# Designing a minibinder for ribosomal protein bL9

Our target is the bacterial large ribosomal subunit protein bL9.

Target sequence: MKIILTKDVQDLGGKGEIVDVSKGYARNYLLPKKFGVLATDGALAQAEEMRRAAEEAERAAKAAAEQMAQTLVGQRIVVAARSGDEGKLYGSIAPHDIAFAIEKFTGVTVDQKFIRIDTPIRAIGMHEVGIKPHAAVEFRVSLDVIPA

Starting binder sequence: SDNLSPELRALLEEELENFRRDFRATMEALAESGADDDELIEEGMKVNVKFLRRVEEIFREHGAEDLFDSDKYEDKADEILDSILRDVFGDDDD

Predicted starting complex, target first:
């Protein structure tokens, strides 16, 4: 029996892909638990459209991430933070502080979940953080942490 | 009655036993780890799909595609699945 996956299944296939399963297994487990739908002629045509749309969306997401990298690479992002003696911050720079500064000075919206801070930023000066907006796109951005 | 050569029949019986062992081992491991229903169903699907692909491949490799009865092997797979699920979990989902 052919079914169209409605969930990603690791090592088997993604949402919208077609697999062959035994009829009883599909009827008793997969269809009731919404792991998939029957691959009727209409459902197969719809699955092809879904697969094509997913491929286009993936291409667009990668292209947007690459454009983000081109815009942000080589820019110095300024973050103002409260500091005490010897340039030590009272806390650490959070991902949301970085995302706010990027948007404020470049107009680029970066979801804070894409921001990778390897070492907590606790001092005035130049720092480097990673941004990974896509599985295939990762780059680094320079932060200039200055006294507020 | 089937028209399968003795050699082809032996290969298919071996694959049925491989499927039985693989599915049971998978379900026992998931039961010991405390896996939820969705994880059990997902992992069982992988073993089910792999088996049906392998059976069709065996028929193709032996030039016996015209003898391939997919419903027969789906039924055998379902019997094995139901038996193992009852043994490991005491489940009957019909």
């Amino acid at each position: 029996m052919k079914i169209i996956l409605t969930k990603d299944v690791q090592d088997l296939g993604g949402k919208g892909e077609i697999v062959d399963v035994s009829k009883g297994y599909a009827r008793n487990y997969l269809l009731p638990k919404k792991f998939g739908v029957l691959a009727t002629d209409g459902a197969l045509a719809q699955a092809e459209e879904m697969r094509r749309a997913a491929e286009e969306a993936e291409r667009a997401a990668k292209a947007a991430a690459e454009q983000m990298a081109q815009t942000l690479v080589g820019q110095r992002i300024v973050v103002a933070a409260r500091s005490g003696d010897e340039g030590k911050l009272y806390g650490s720079i959070a991902p949301h502080d970085i995302a706010f500064a990027i948007e404020k000075f470049t107009g680029v919206t970066v979801d804070q979940k894409f921001i990778r801070i390897d070492t907590p930023i606790r001092a005035i000066g130049m720092h480097e953080v990673g941004i990974k907006p896509h599985a295939a796109v990762e780059f680094r951005v320079s932060l200039d942490v200055i006294p507020a | 009655s089937d028209n399968l050569s003795p050699e082809l029949r032996a290969l298919l019986e071996e694959e049925l036993e491989n499927f039985r062992r693989d599915f049971r081992a998978t379900m026992e491991a998931l039961a010991e780890s405390g896996a939820d229903d969705d994880e059990l169903i997902e992992e069982g699907m992988k073993v089910n799909v792999k088996f049906l692909r392998r059976v069709e491949e065996i028929f193709r490799e032996h030039g016996a595609e015209d003898l391939f009865d997919s419903d027969k092997y789906e039924d055998k797979a379902d019997e094995i699945l139901d038996s193992i699920l009852r043994d490991v979990f005491g489940d009957d989902d019909d």

Every structure and every change in binding here is computed, not measured.

## Along the binder's helix 3

Should we change the binder's Ser70 to Glu, predicted recognition of the target stays about the same. Serine has no lasting contact, while glutamate puts a negative charge near the target's Asp20. Any repulsion seems to cost little, and the starting design remains the running best.

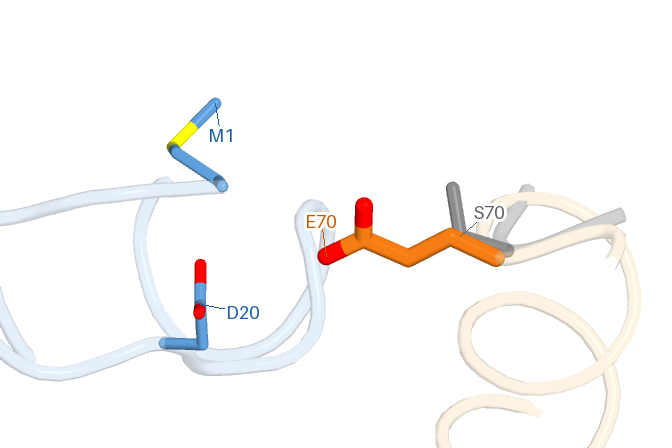
Ser70 to Glu, with the old side chain in gray, the new one in orange, and the target's Met1 and Asp20 in blue. The close-ups each come from a single predicted structure, whose polar contacts are dashed; the text counts only contacts that most of the models share.

For Leu85 to Met, predicted affinity is essentially unaltered. Leucine rests against the target's Tyr29, which methionine only grazes, but the binder's Met45 and Asn48 gain contact with the target's Tyr25. Those shifts may cancel, and we keep leucine.

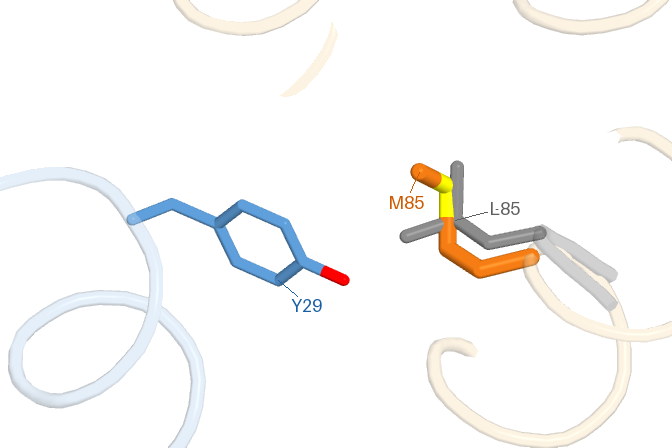
Leu85 to Met, beside the target's Tyr29.

Now take Asp71 to Asn together with Leu81 to Ala: the computed verdict is weaker binding. A salt bridge to the target's Lys23 becomes a hydrogen bond, and alanine loses leucine's contact with the target's Tyr25. Either loss could matter, and neither edit goes forward.

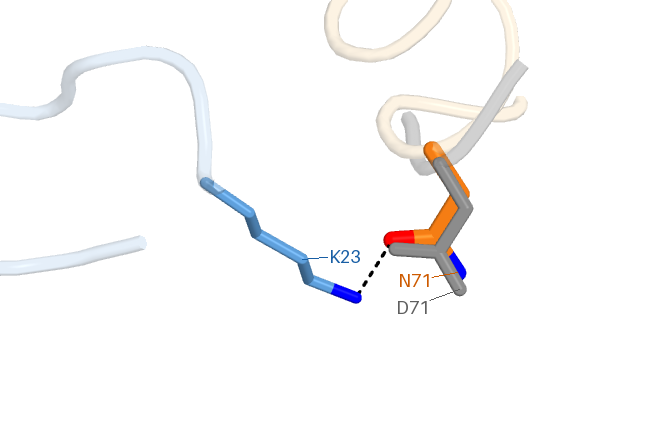
Asp71 to Asn, beside the target's Lys23.

## Helix 2 and the surroundings of the target's Tyr25

In the modelled complex, Asn48 to Ser greatly reduces affinity. From helix 2, asparagine hydrogen-bonds to both the backbone and the side chain of the target's Ser22. With serine, the binder cannot be placed reliably, perhaps because the shorter side chain cannot span that gap. Asparagine stays.

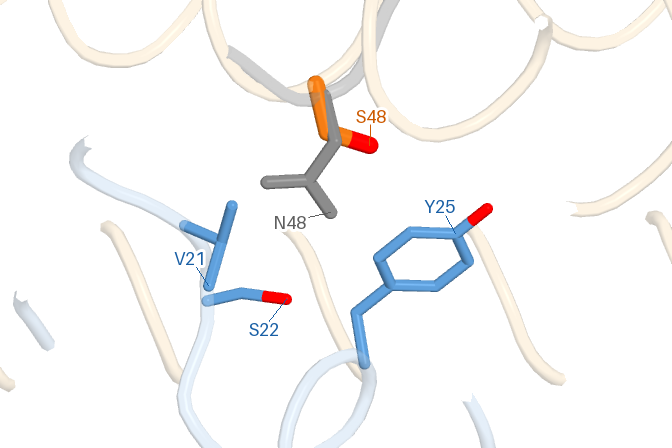
Asn48 to Ser, with the target's Val21, Ser22 and Tyr25.

If we change Met45 to Leu and Leu52 to Phe, recognition is predicted to deteriorate. Methionine reaches across the target's hydrophobic Leu5, Val9, Leu12, Leu30 and Phe35, of which leucine keeps only Leu12 and Leu30. Phenylalanine retains contact with the target's Val21 and adds its Asp20 and Ser22. A less well filled patch is a plausible cause, but we cannot separate the edits, and both are dropped.

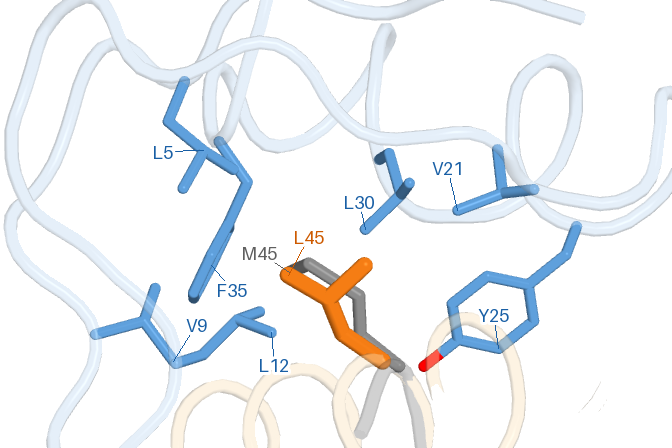
Met45 to Leu, among the target's Leu5, Val9, Leu12, Leu30 and Phe35.

With Ile41 to Val and Leu81 to Ile, predicted affinity is improved, and this variant becomes the running best. Valine keeps the backbone hydrogen bond to the target's Tyr25 and still lies against its Tyr29, Lys33 and Phe35; isoleucine still meets Tyr25. Nearby, the binder's Asp38 trades contact with Phe35 for a salt bridge to Lys33. Since the edited positions keep their partners, the gain may reflect a subtle change in fit.

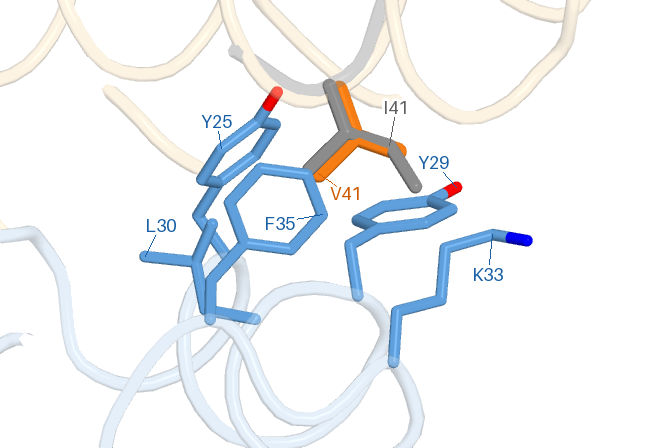
Ile41 to Val, with the target's Tyr25, Tyr29, Lys33 and Phe35.

The next variant returns Ile81 to Leu, and is predicted to destabilize binding. Both isomers touch the target's Tyr25, while the salt bridge to its Lys33 passes from the binder's Asp38 to Asp37. This isolates position 81: alongside Val41, isoleucine is preferred, possibly because branching nearer the backbone suits the space. We keep Val41 and Ile81.

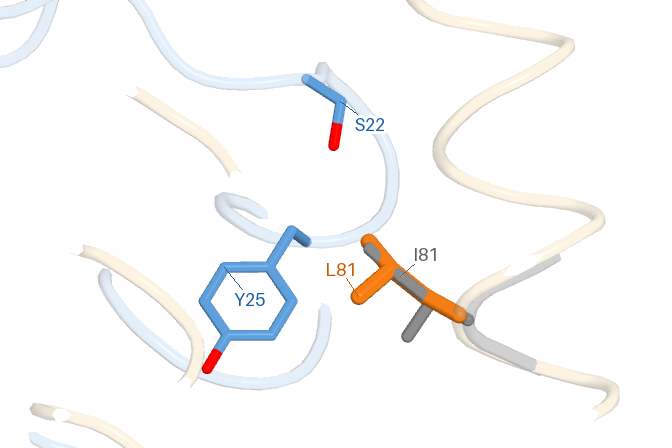
Ile81 to Leu, with the target's Ser22 and Tyr25.

## The start of the target's helix

In complex with the target, the variant combining Met45 to Gly and Asp78 to Leu has far lower predicted affinity. Glycine removes the side chain that covers the hydrophobic patch. Leucine cannot make aspartate's hydrogen bonds to the target's Ser22 and the backbone of its Gly24 and Tyr25. No dependable bound arrangement emerges, either edit could be responsible, and we discard both.

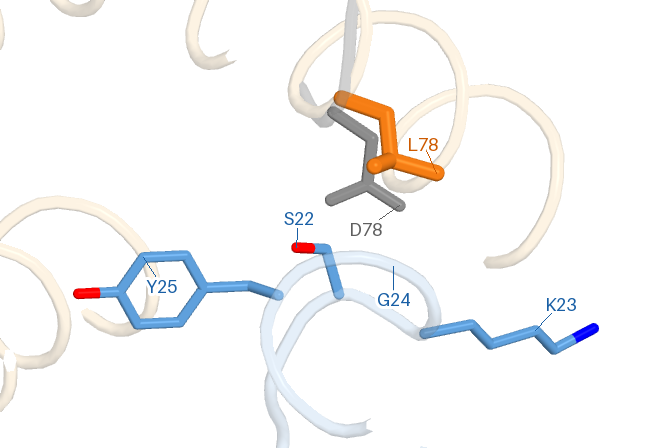
Asp78 to Leu, with the variant superimposed on the earlier design's pose beside the target's Ser22 through Tyr25.

Should we change only Asp78 to Val, expected recognition falls sharply, so we keep aspartate. The variant's placement is uncertain, but consider what aspartate faces: the first turn of a target helix, where backbone NH groups typically welcome a carboxylate. Valine's side chain offers them no partner, which probably explains the loss.

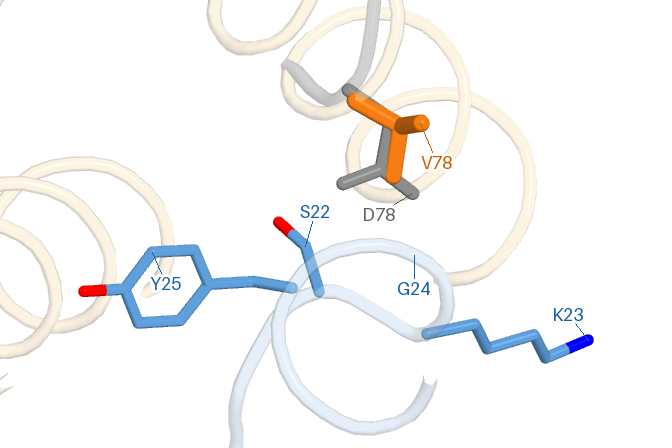
Asp78 to Val, with the target's Ser22, Lys23, Gly24 and Tyr25.

For Ala77 to Asn, predicted affinity is severely compromised. Alanine just brushes the target's Ser22, and with asparagine no clear binding mode is found. There may be little room here, though we have no new contacts to confirm it. Alanine stays.

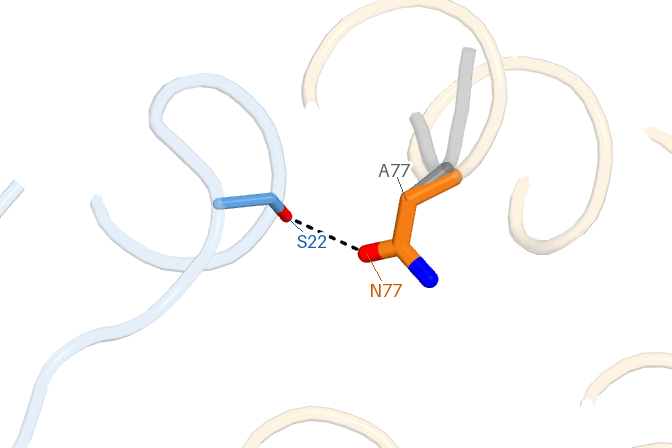
Ala77 to Asn, beside the target's Ser22.

## Charged and polar positions on helix 2

Our next edit is Asp37 to Glu, and the computed verdict is more stable binding. Aspartate hardly reaches the target's Lys33, whereas glutamate lies along it and forms a salt bridge. The extra methylene seems to supply the needed reach, and this variant becomes the running best.

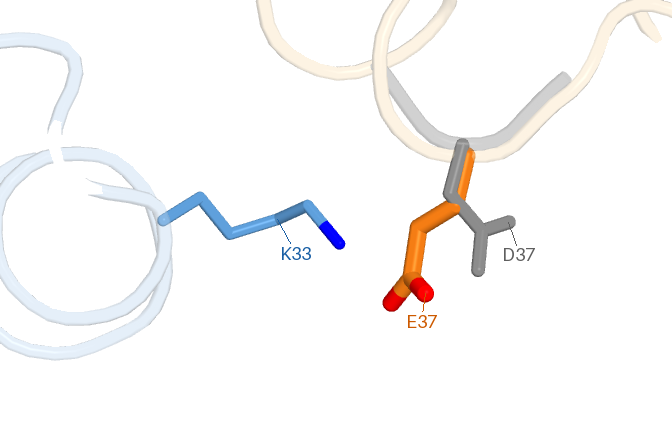
Asp37 to Glu, beside the target's Lys33.

For the bound minibinder, Lys46 to Glu is predicted to reduce affinity greatly. Lysine leans on the target's Val9 and donates a hydrogen bond to the backbone of its Gln10. Glutamate loses both and sits near the target's Asp11, so repulsion probably compounds the damage. We retain lysine.

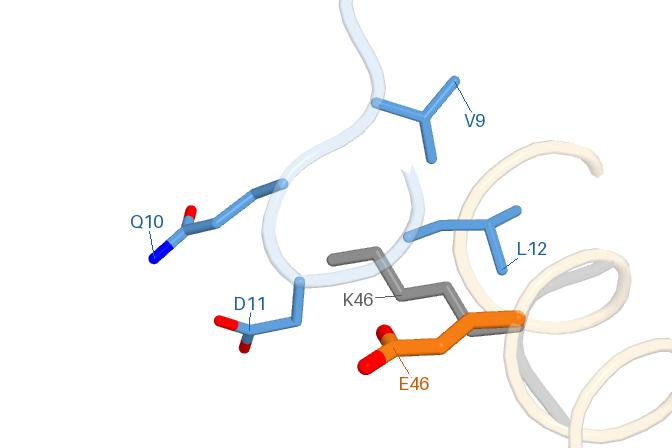
Lys46 to Glu, with the target's Val9, Gln10, Asp11 and Leu12.

If we change Asn48 to Ile and Arg53 to Ile, predicted recognition deteriorates badly, and we take neither. Asparagine's hydrogen bonds to the target's Ser22 are no longer possible, and the binder has no convincing placement. Arginine only skims the target's Leu12 and Val19, so the earlier serine variant makes position 48 the likelier cause, without proving it.

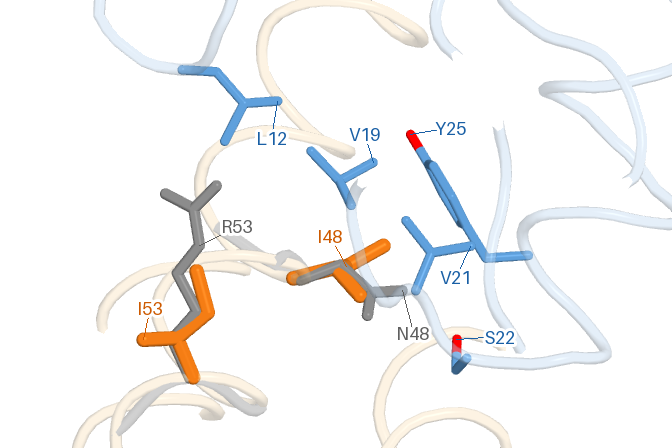
Asn48 to Ile and Arg53 to Ile, superimposed on the earlier design's pose near the target's Leu12, Val19 and Ser22.

With Glu42 to Leu, computed affinity is improved, giving us a new running best. Glutamate touches the target's Val9 and Phe35. Leucine touches only Phe35, but a nonpolar side chain may be a better neighbor for that ring. The binder's Asp38 also regains contact with Phe35, and the binder's Phe23 meets the target's Tyr25.

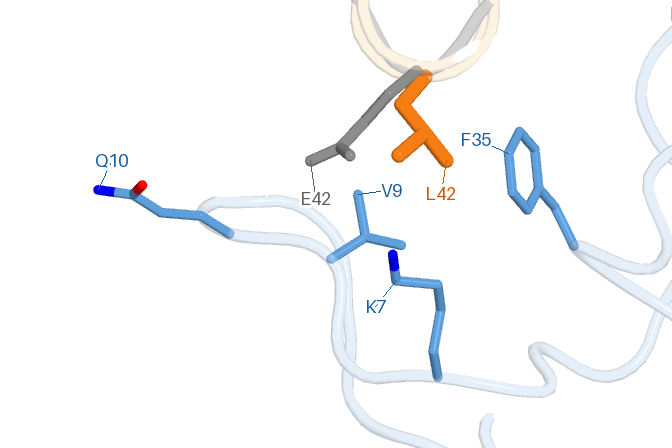
Glu42 to Leu, with the target's Lys7, Val9, Gln10 and Phe35.

## Helix 3 opposite the target's Ser22 and Gly24

Take Ala77 to Phe: the prediction is strongly destabilized binding. The ring does press against the target's Ser22, and some neighboring contacts appear. However, the binder's Val49, Leu52 and Glu74 lose their contacts with the target's Val21, Ser22 and Met1, respectively. The bulk may shift the interface, a reading that also fits the asparagine variant. We keep alanine.

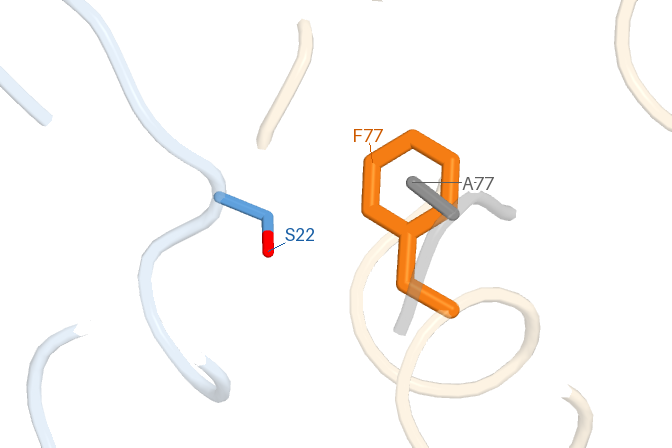
Ala77 to Phe, beside the target's Ser22.

In the modelled complex, Asp78 to Ser is an affinity-reducing edit, and we leave it out. Serine still touches the target's Gly24 and hydrogen-bonds to its backbone, but the bonds to the target's Ser22 and Tyr25 are gone. Preserving part of the network may be why serine costs less than valine.

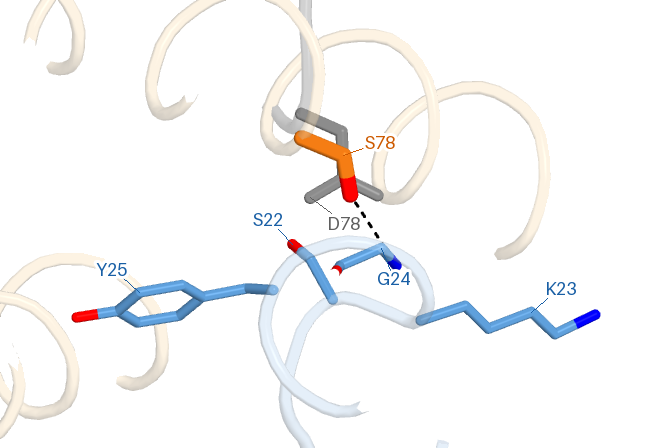
Asp78 to Ser, with the target's Ser22, Lys23, Gly24 and Tyr25.

Should we instead change Asp78 to Glu, predicted recognition becomes far worse. Glutamate keeps the charge and finds a salt bridge with the target's Arg27, yet loses aspartate's hydrogen bonds. The extra length that helps at position 37 appears to misplace the carboxylate here, so aspartate stays.

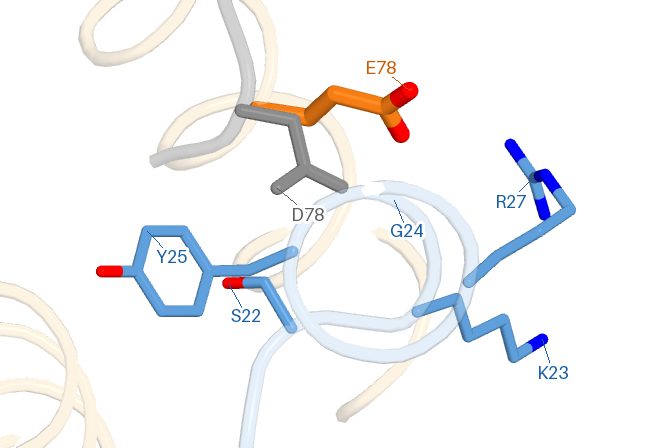
Asp78 to Glu, with the target's Ser22, Gly24, Tyr25 and Arg27.

## The whole interface

The overall best design carries Asp37 to Glu, Ile41 to Val, Glu42 to Leu and Leu81 to Ile. It is predicted to bind far better than the starting design, with a confidently modelled interface.

Final binder sequence: SDNLSPELRALLEEELENFRRDFRATMEALAESGADEDELVLEGMKVNVKFLRRVEEIFREHGAEDLFDSDKYEDKADEIIDSILRDVFGDDDD

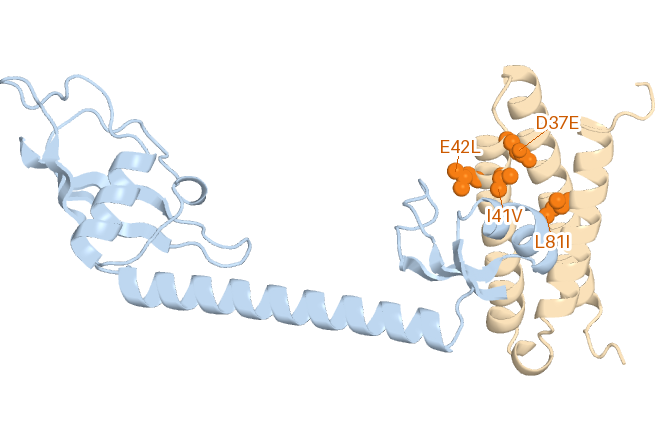
The final complex, with the target in pale blue, the binder in pale orange, and side chains that differ from the start as orange spheres.

So what does this target want? The predictions favor precisely placed hydrogen bonds from the binder's Asn48 and Asp78 to the stretch around the target's Ser22, with a small alanine at binder position 77. For the target's nonpolar surface, they favor Leu42, Ile81 in the company of Val41, and probably Met45, though that residue is only ever edited alongside another. Among the binder's charges, they favor Glu37 reaching the target's Lys33, and Lys46 reaching the backbone of its Gln10.

They disfavor a negative charge at binder position 46, a shortened side chain at 48 and added bulk at 77. At 78, every replacement tried lowers predicted binding, even one with the same charge.